# Editing a minibinder against an Oscillospiraceae peptidase-domain protein

The target was a peptidase S24/S26A/S26B/S26C domain-containing protein from Oscillospiraceae.

Target sequence: MSEKVSLNDMAPVIRDALDNHGEVSFVSAGRSMLPLIRDRKDTITLVKPKKAIKPGDIVFYQRDNGQFVLHRVMFINSGAFVMRGDNQWDNEYNIRSDQIIGVLKSFERDGKVHNVTDSDYLMYVKFLSVIRFIRKTYYGFKSKVYKFVKYLVKR

Starting binder: MEEIEPDSEPLREVMERLREKYGEVKLAKYKPNYYIVAARDGNAFLVDKDGEILLHIRGYRPLWKQ

Co-folded model of the target and the binder:
């Protein structure tokens, strides 16, 4: 049995490190931040938010059901945060500031560290809606081809 | 959290790897099968019983308090 460390076990250490003005790095899990951050490949680095969190920031937070999430702030509505993963289409509403554990500072993929202040990252953020549309169209087509091939093979 | 000595080969091995890179390190037990390895410069690592590094923390000083 492959036992994966639960974020529940790591969370107290993460919170303590961030509360003491430290930085914490770990391998990200999940596909919701594709194509930017890959599931169980890329390493993220979090810091405590020291200034007002703004649209475009990526935050690590805990939902009321206990689930830990790394998603992008889409906008702020009446003091509550609206979140969405880069690979998702539906917004998550009513995230409170007290649920936010940390903000993304950087991530590492293929041996290179990307800071959220880097020009290539800022270009990605600027064109994110185009990137998301292209990915949706491509994978929508690929899914249709797969289903058609599966139908032919099944018969 | 109190400093302990490594009681297994995976823990001794990860501590030696980290000592080579970060200098003097200390080990503390965090939870059953989970440990913290802390260096003097504020680098710290959450490791499991098999020596796998799960978190890398910078700015961590609890084991080096005076």
């Amino acid at each position: 049995m492959s036992e994966k460390v639960s974020l529940n076990d790591m969370a107290p250490v993460i919170r303590d490190a961030l509360d003491n003005h430290g930085e914490v790095s770990f391998v990200s899990a999940g596909r919701s931040m594709l194509p930017l951050i890959r599931d169980r490949k890329d390493t993220i680095t979090l810091v405590k938010p020291k200034k007002a969190i703004k649209p475009g920031d990526i935050v690590f937070y805990q939902r009321d059901n206990g689930q830990f999430v790394l998603h992008r702030v889409m906008f702020i509505n009446s003091g509550a945060f609206v979140m969405r993963g880069d690979n998702q289409w539906d917004n998550e509403y009513n995230i409170r500031s007290d649920q936010i554990i940390g903000v993304l500072k950087s991530f590492e993929r293929d041996g290179k560290v990307h800071n959220v202040t880097d020009s290539d990252y800022l270009m990605y953020v600027k064109f994110l809606s185009v990137i998301r549309f292209i990915r949706k169209t491509y994978y929508g087509f690929k899914s249709k081809v797969y289903k058609f091939v599966k139908y032919l093979v099944k018969r | 959290m109190e400093e302990i000595e490594p009681d297994s080969e995976p823990l001794r091995e990860v501590m030696e790897r980290l000592r080579e890179k970060y200098g003097e390190v200390k080990l503390a037990k965090y939870k059953p099968n989970y440990y913290i390895v802390a260096a003097r410069d504020g680098n710290a690592f959450l490791v499991d019983k098999d020596g796998e590094i799960l978190l890398h923390i910078r700015g961590y000083r609890p084991l080096w308090k005076q």

All structures and effects on binding are a prediction model's estimates, presumably reasonable but never measured.

## The pairing strand and its surroundings

Mutant 1 carried the binder edits H56Q, I57F and R58D, all in strand 4. His56 and Arg58 had paired backbones with target Ser25 and Glu23, while Ile57 rested on target Ala17. Arg58 had also formed a salt bridge with Glu23 and a hydrogen bond with Ser25. Predicted affinity fell sharply against the starting reference, and no reliable pose emerged. Aspartate may have repelled Glu23, though the edits were not separated.

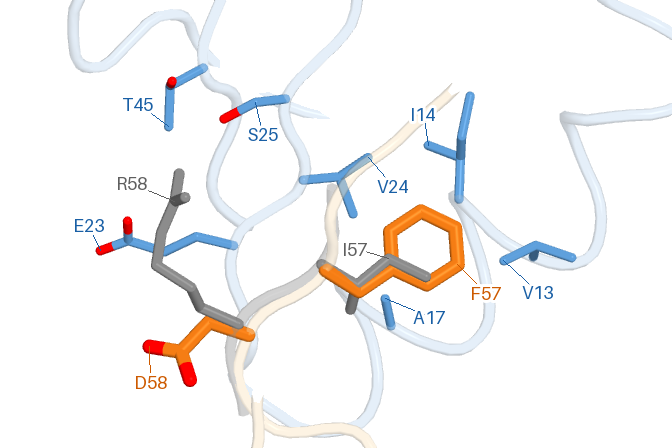
I57F and R58D overlaid on the reference pose near target Ala17, Glu23 and Ser25, with old side chains gray, new ones orange and target residues blue. In every panel, a dashed line is a polar contact in that particular model; the text goes by what most predictions agree on, which may be fewer bonds.

Mutant 2 combined Y30F, Y34K and H56I. Binder Tyr30 had touched target Val13 and hydrogen-bonded to the Asp9 backbone, Tyr34 had covered target Val5, and His56 had paired with Ser25. Computed binding went far down, leaving the placement uncertain. Losing a hydroxyl or bringing charge beside valine could have contributed.

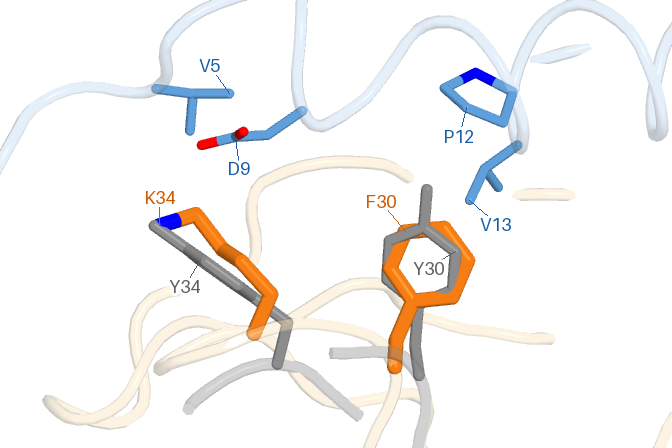
Y30F and Y34K near target Val5, Asp9 and Val13.

Mutant 3 introduced L54I, L55W and H56L. Next to the backbone-paired His56, binder Leu54 had touched target Val5, and Leu55 had nestled among target Met10, Val13, Ile14, Val24 and Phe26. The modelled interface deteriorated severely, with no dependable pose. Tryptophan was plausibly too bulky for that hydrophobic pocket.

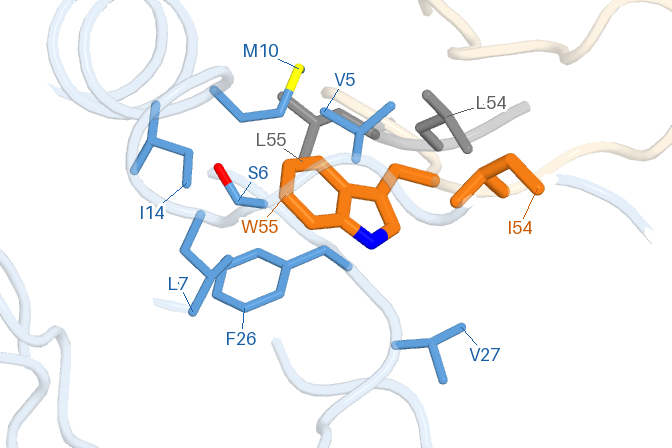
L55W and L54I near target Val5, Met10, Ile14 and Phe26.

Mutant 4 made a single edit, E13R, in the binder's first helix, where glutamate had no stable target contact. Predicted affinity rose, and this became the reference. Arginine made no lasting contact either, so the contacts did not explain the gain.

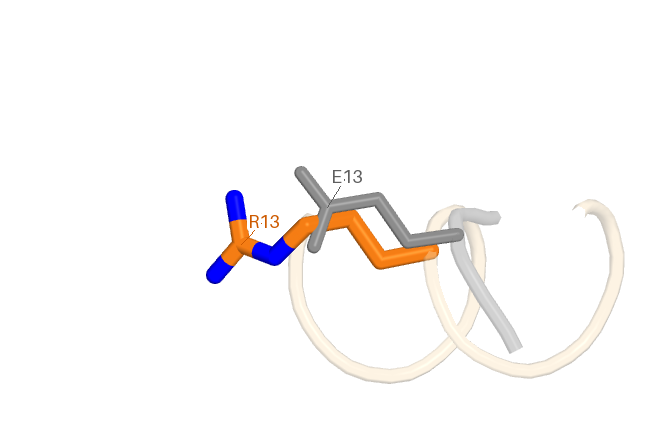
E13R, with no target residue near enough to draw.

Mutant 5 added Y30R, L54R and H56Q. In the reference, binder Tyr30 met target Asp9 and Val13, Leu54 lay against target Met10, and His56 paired with Ser25. The modelled interface improved, and all three edits were kept. Arg30 lost the tyrosine's contacts, Gln56 preserved the pairing, and Arg54 touched target Val5 and hydrogen-bonded to its backbone. Binder Asn33 and Tyr60 also reached target Asp9 and Asn20, respectively. Together, these gains may have outweighed the losses.

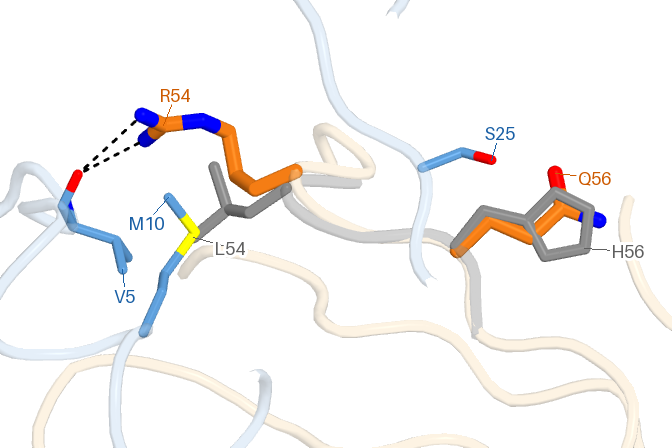
L54R and H56Q with target Val5, Met10 and Ser25.

## The sheet and loops facing the target helix

Mutant 6 carried L46Q, Q56R and G59Q. Binder Leu46 had covered target Met10 and Val13, Gln56 had paired with Ser25, and Gly59 had grazed target His21 and Gly22. Predicted affinity decreased. Gln46 retained the packing and added a hydrogen bond to the target's Asp9 backbone, but binder Tyr34 left Val5, and Arg54 and Arg58 lost their bonds to target Val5 and Ser25. The new contacts apparently could not compensate.

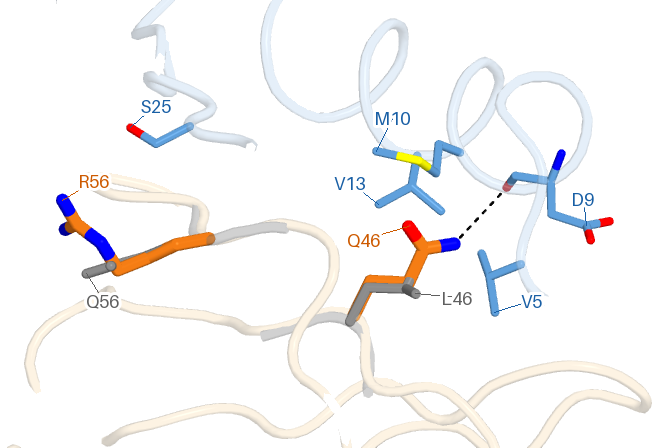
L46Q and Q56R near target Asp9, Met10, Val13 and Ser25.

In mutant 7, I36V, L55Q and I57M altered side chains that had met target Val13, the hydrophobic pocket and Ala17, respectively. The combination was expected to hurt greatly and gave no trustworthy pose. Burying a polar amide in the pocket was one likely cost.

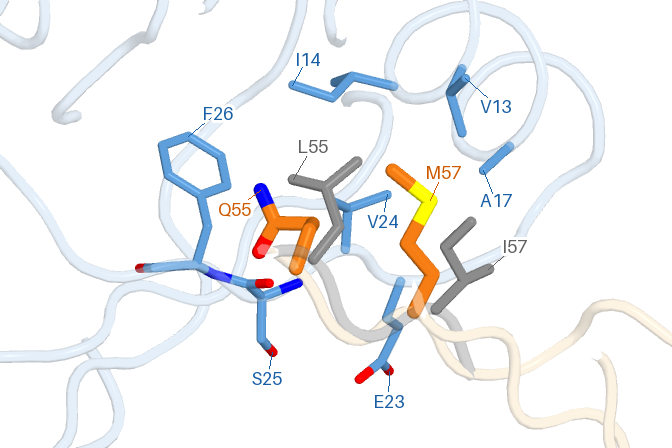
L55Q and I57M overlaid on the reference pose near target Ile14, Ala17 and Phe26.

Mutant 8 combined Y34H, L46Y and Y60R. Binder Tyr34 had touched target Val5, and Leu46 target Met10 and Val13. Tyr60 had lain across target Asp16, Ala17 and Asn20, hydrogen-bonding to Asp16. Computed binding went down steeply. Tyr46 kept the leucine's partners, but His34 disengaged and Arg60 only brushed target Asn20 and His21. Lost aromatic packing probably mattered, although binder Ile36, Arg54 and Arg58 also shed contacts.

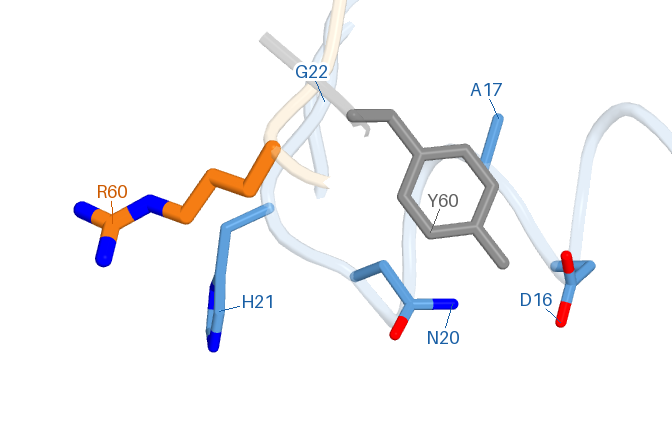
Y60R near target Asp16, Ala17, Asn20 and His21.

Mutant 9 brought I57N, G59H and Y60V. Binder Ile57 and Tyr60 had shared the target helix around Ala17, while Gly59 skimmed the following target loop. Predicted affinity fell a long way, and the pose was unresolved. A polar residue at 57 and a shorter one at 60 may have left the helix poorly covered.

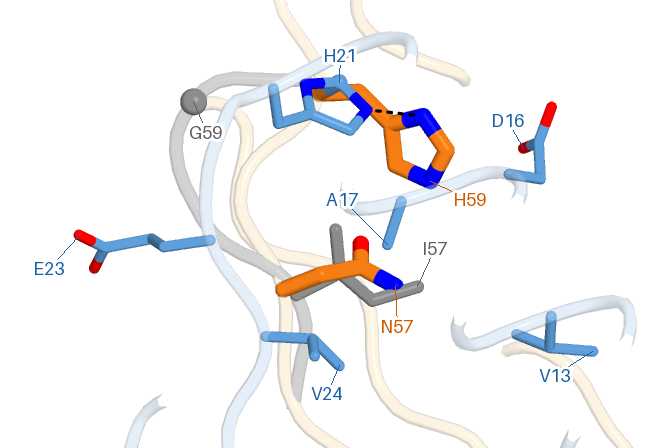
I57N and G59H near target Ala17, His21 and Glu23.

Mutant 10 carried D48Y, R54K and R58I. Binder Asp48 had grazed target Val5, Arg54 had bonded to that residue's backbone, and Arg58 had engaged target Glu23 and Ser25. The modelled interface deteriorated greatly, without a credible pose. Isoleucine cannot form arginine's salt bridge, which offered a possible partial explanation.

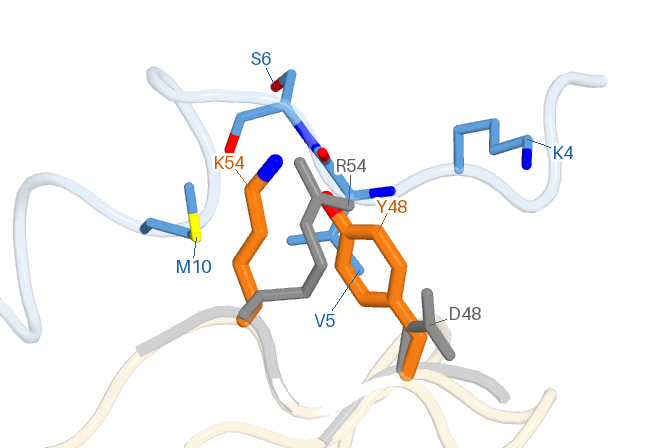
R54K and D48Y overlaid on the reference pose near target Lys4, Val5 and Met10.

With Y34R, L55N and R58H, mutant 11 changed the binder's partners for target Val5, the pocket, and Glu23 and Ser25, respectively. Predicted affinity decreased drastically, and no clear binding mode remained. Asparagine probably suited the nonpolar pocket poorly, though its effect was not isolated.

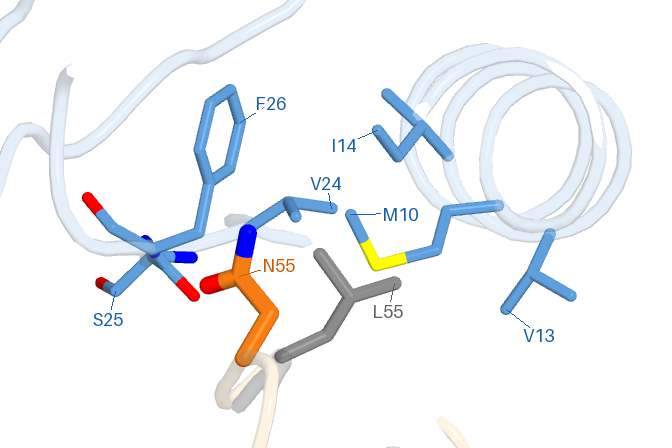
L55N overlaid on the reference pose among target Met10, Ile14, Val24 and Phe26.

Mutant 12 introduced L46N, D48E and Y60H. Binder Leu46 and Tyr60 had covered opposite ends of the target helix, with Asp48 just reaching target Val5. These edits were expected to hurt badly, and the binder could not be placed reliably. More polar side chains may have weakened packing along the helix.

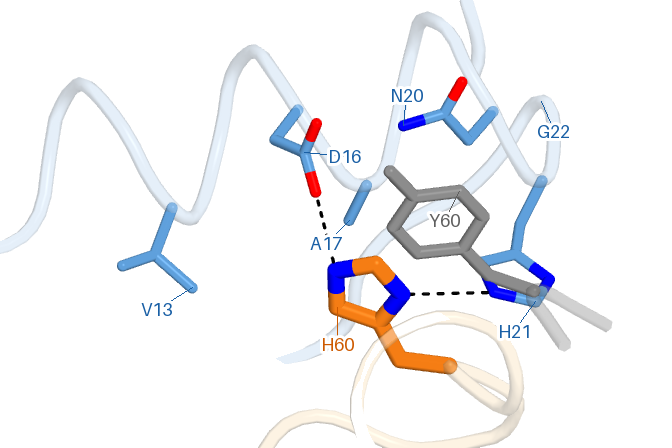
Y60H near target Asp16, Ala17 and Asn20.

## The strand edge and the hydrophobic pocket

Mutant 13 restored histidine through Q56H, where glutamine had paired with target Ser25. Computed binding stayed about level, and the reference kept Gln56. Histidine made the same backbone hydrogen bond, presumably why the exchange mattered little.

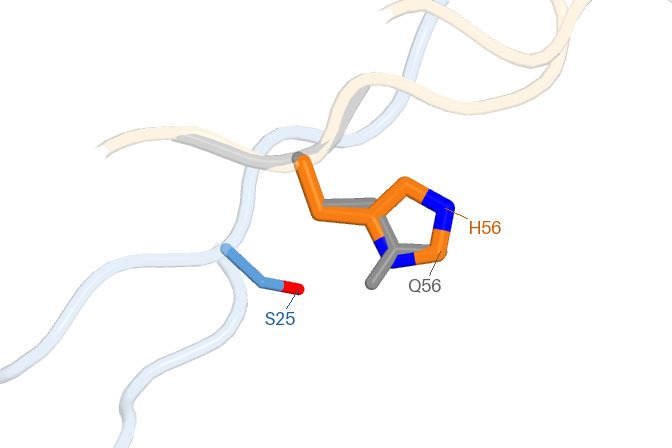
Q56H beside target Ser25.

Mutant 14 joined Q56H with E5P and P62A. Binder Gln56 had paired with target Ser25, whereas Glu5, in a binder loop, and Pro62, in its second helix, had no persistent target contacts. Predicted affinity increased, making this the reference. Pro5 and Ala62 also lacked such contacts, but binder Leu55 reached target Val24 and Tyr60 gained a hydrogen bond to target Asn20. Since Q56H alone was neutral, one or both other edits may have acted through the binder's shape.

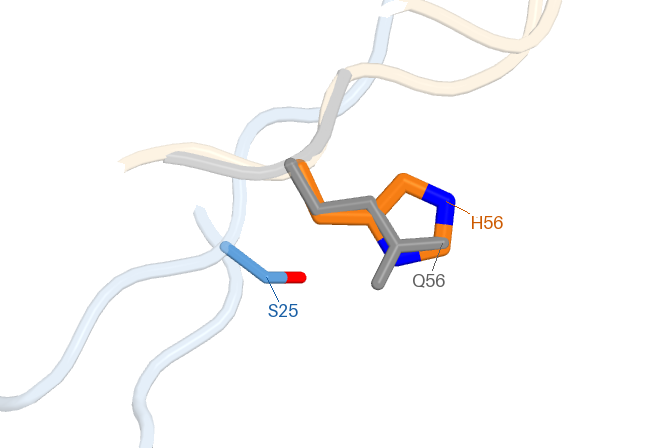
The Q56H edit of mutant 14 with target Ser25.

Mutant 15 applied L55P to the leucine filling the target pocket. Computed binding went down sharply, with no convincing pose. Proline is short and lacks a backbone NH, so it likely both vacated the pocket and distorted the pairing strand.

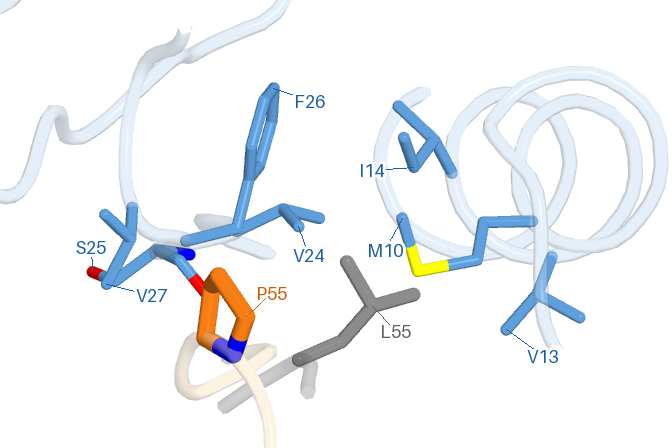
L55P overlaid on the reference pose near target Met10, Ile14, Val24 and Phe26.

Mutant 16 combined R54F, H56N and G59S. Binder Arg54 had bonded to the target's Val5 backbone, His56 had paired with Ser25, and Gly59 had skirted target Asn20 to Gly22. The modelled interface deteriorated markedly. Phe54 lay against target Val5 and Met10, and Asn56 stayed paired, but binder Asn33 lost its bonds to target Lys4 and Asp9, and Tyr34 left target Val13. Added hydrophobic contact seemingly could not replace these interactions.

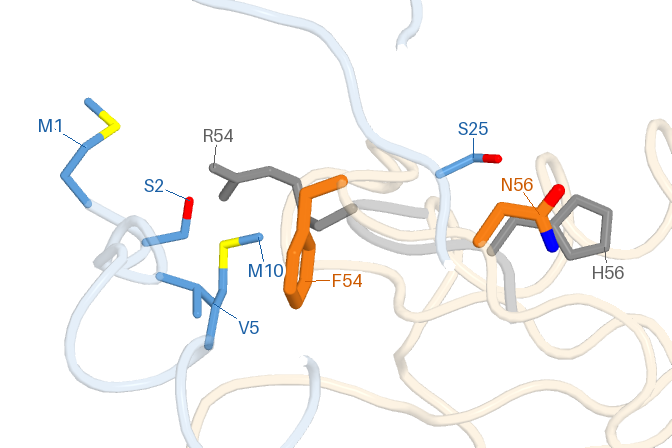
R54F and H56N near target Val5, Met10 and Ser25.

Mutant 17 carried only L55F, replacing the leucine among target Met10, Val13, Ile14, Val24 and Phe26. Predicted affinity fell steeply. Phenylalanine occupied the pocket but missed Val13. Binder Asn33 lost its bond to target Lys4, and Tyr60 lost packing with target Asp16 and its bond to Asn20. The larger ring may have shifted the whole binder.

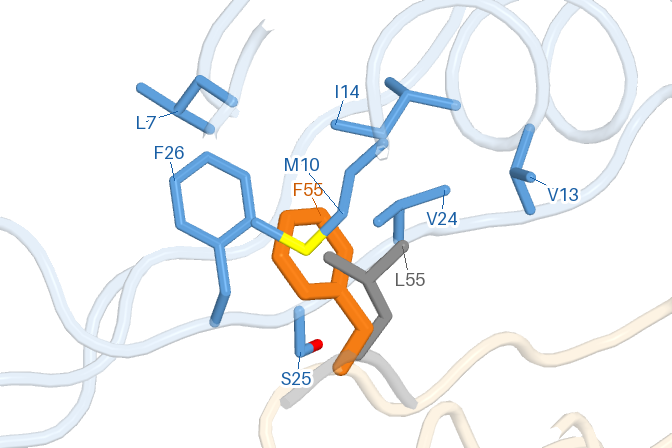
L55F among target Met10, Val13, Ile14, Val24 and Phe26.

## The whole interface

Mutant 14 was the best design, with predicted affinity far above the start. It carried E5P, E13R, Y30R, L54R and P62A, with position 56 back to histidine.

Final binder: MEEIPPDSEPLRRVMERLREKYGEVKLAKRKPNYYIVAARDGNAFLVDKDGEIRLHIRGYRALWKQ

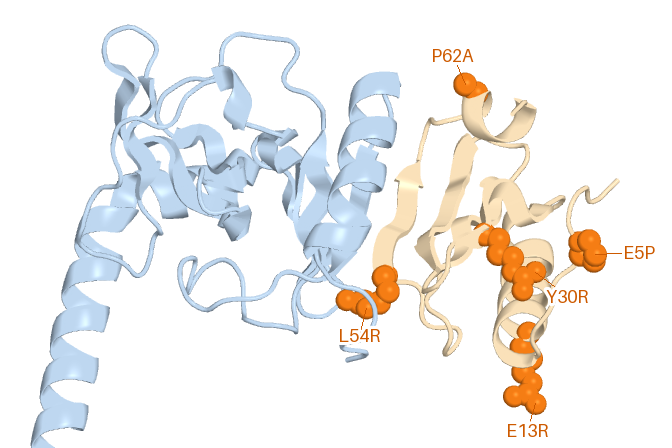
The final complex, with the target pale blue, the binder pale orange and side chains differing from the start as orange spheres.

The predictions favored a binder strand paired with target Glu23 and Ser25 and anchored by Leu55 in the neighboring pocket. Proline or phenylalanine there was very costly alone, and mutants containing tryptophan or a polar amide there also fared poorly. Binder position 56 bonded through its backbone and accepted histidine or glutamine.

Other preferences were less certain because those edits came in groups. The favored binder covered the target helix with aliphatic Ile36, Leu46 and Ile57, flanked by aromatic Tyr34 and Tyr60. Its Asn33 and Arg54 hydrogen-bonded to the target's N-terminal stretch, while Arg58 faced Glu23 and Ser25. Edits outside the interface could also raise predicted affinity. The predictions argued against polar replacements in the hydrophobic center, an acid at 58, removal of the flanking tyrosines and, most clearly, replacement of Leu55.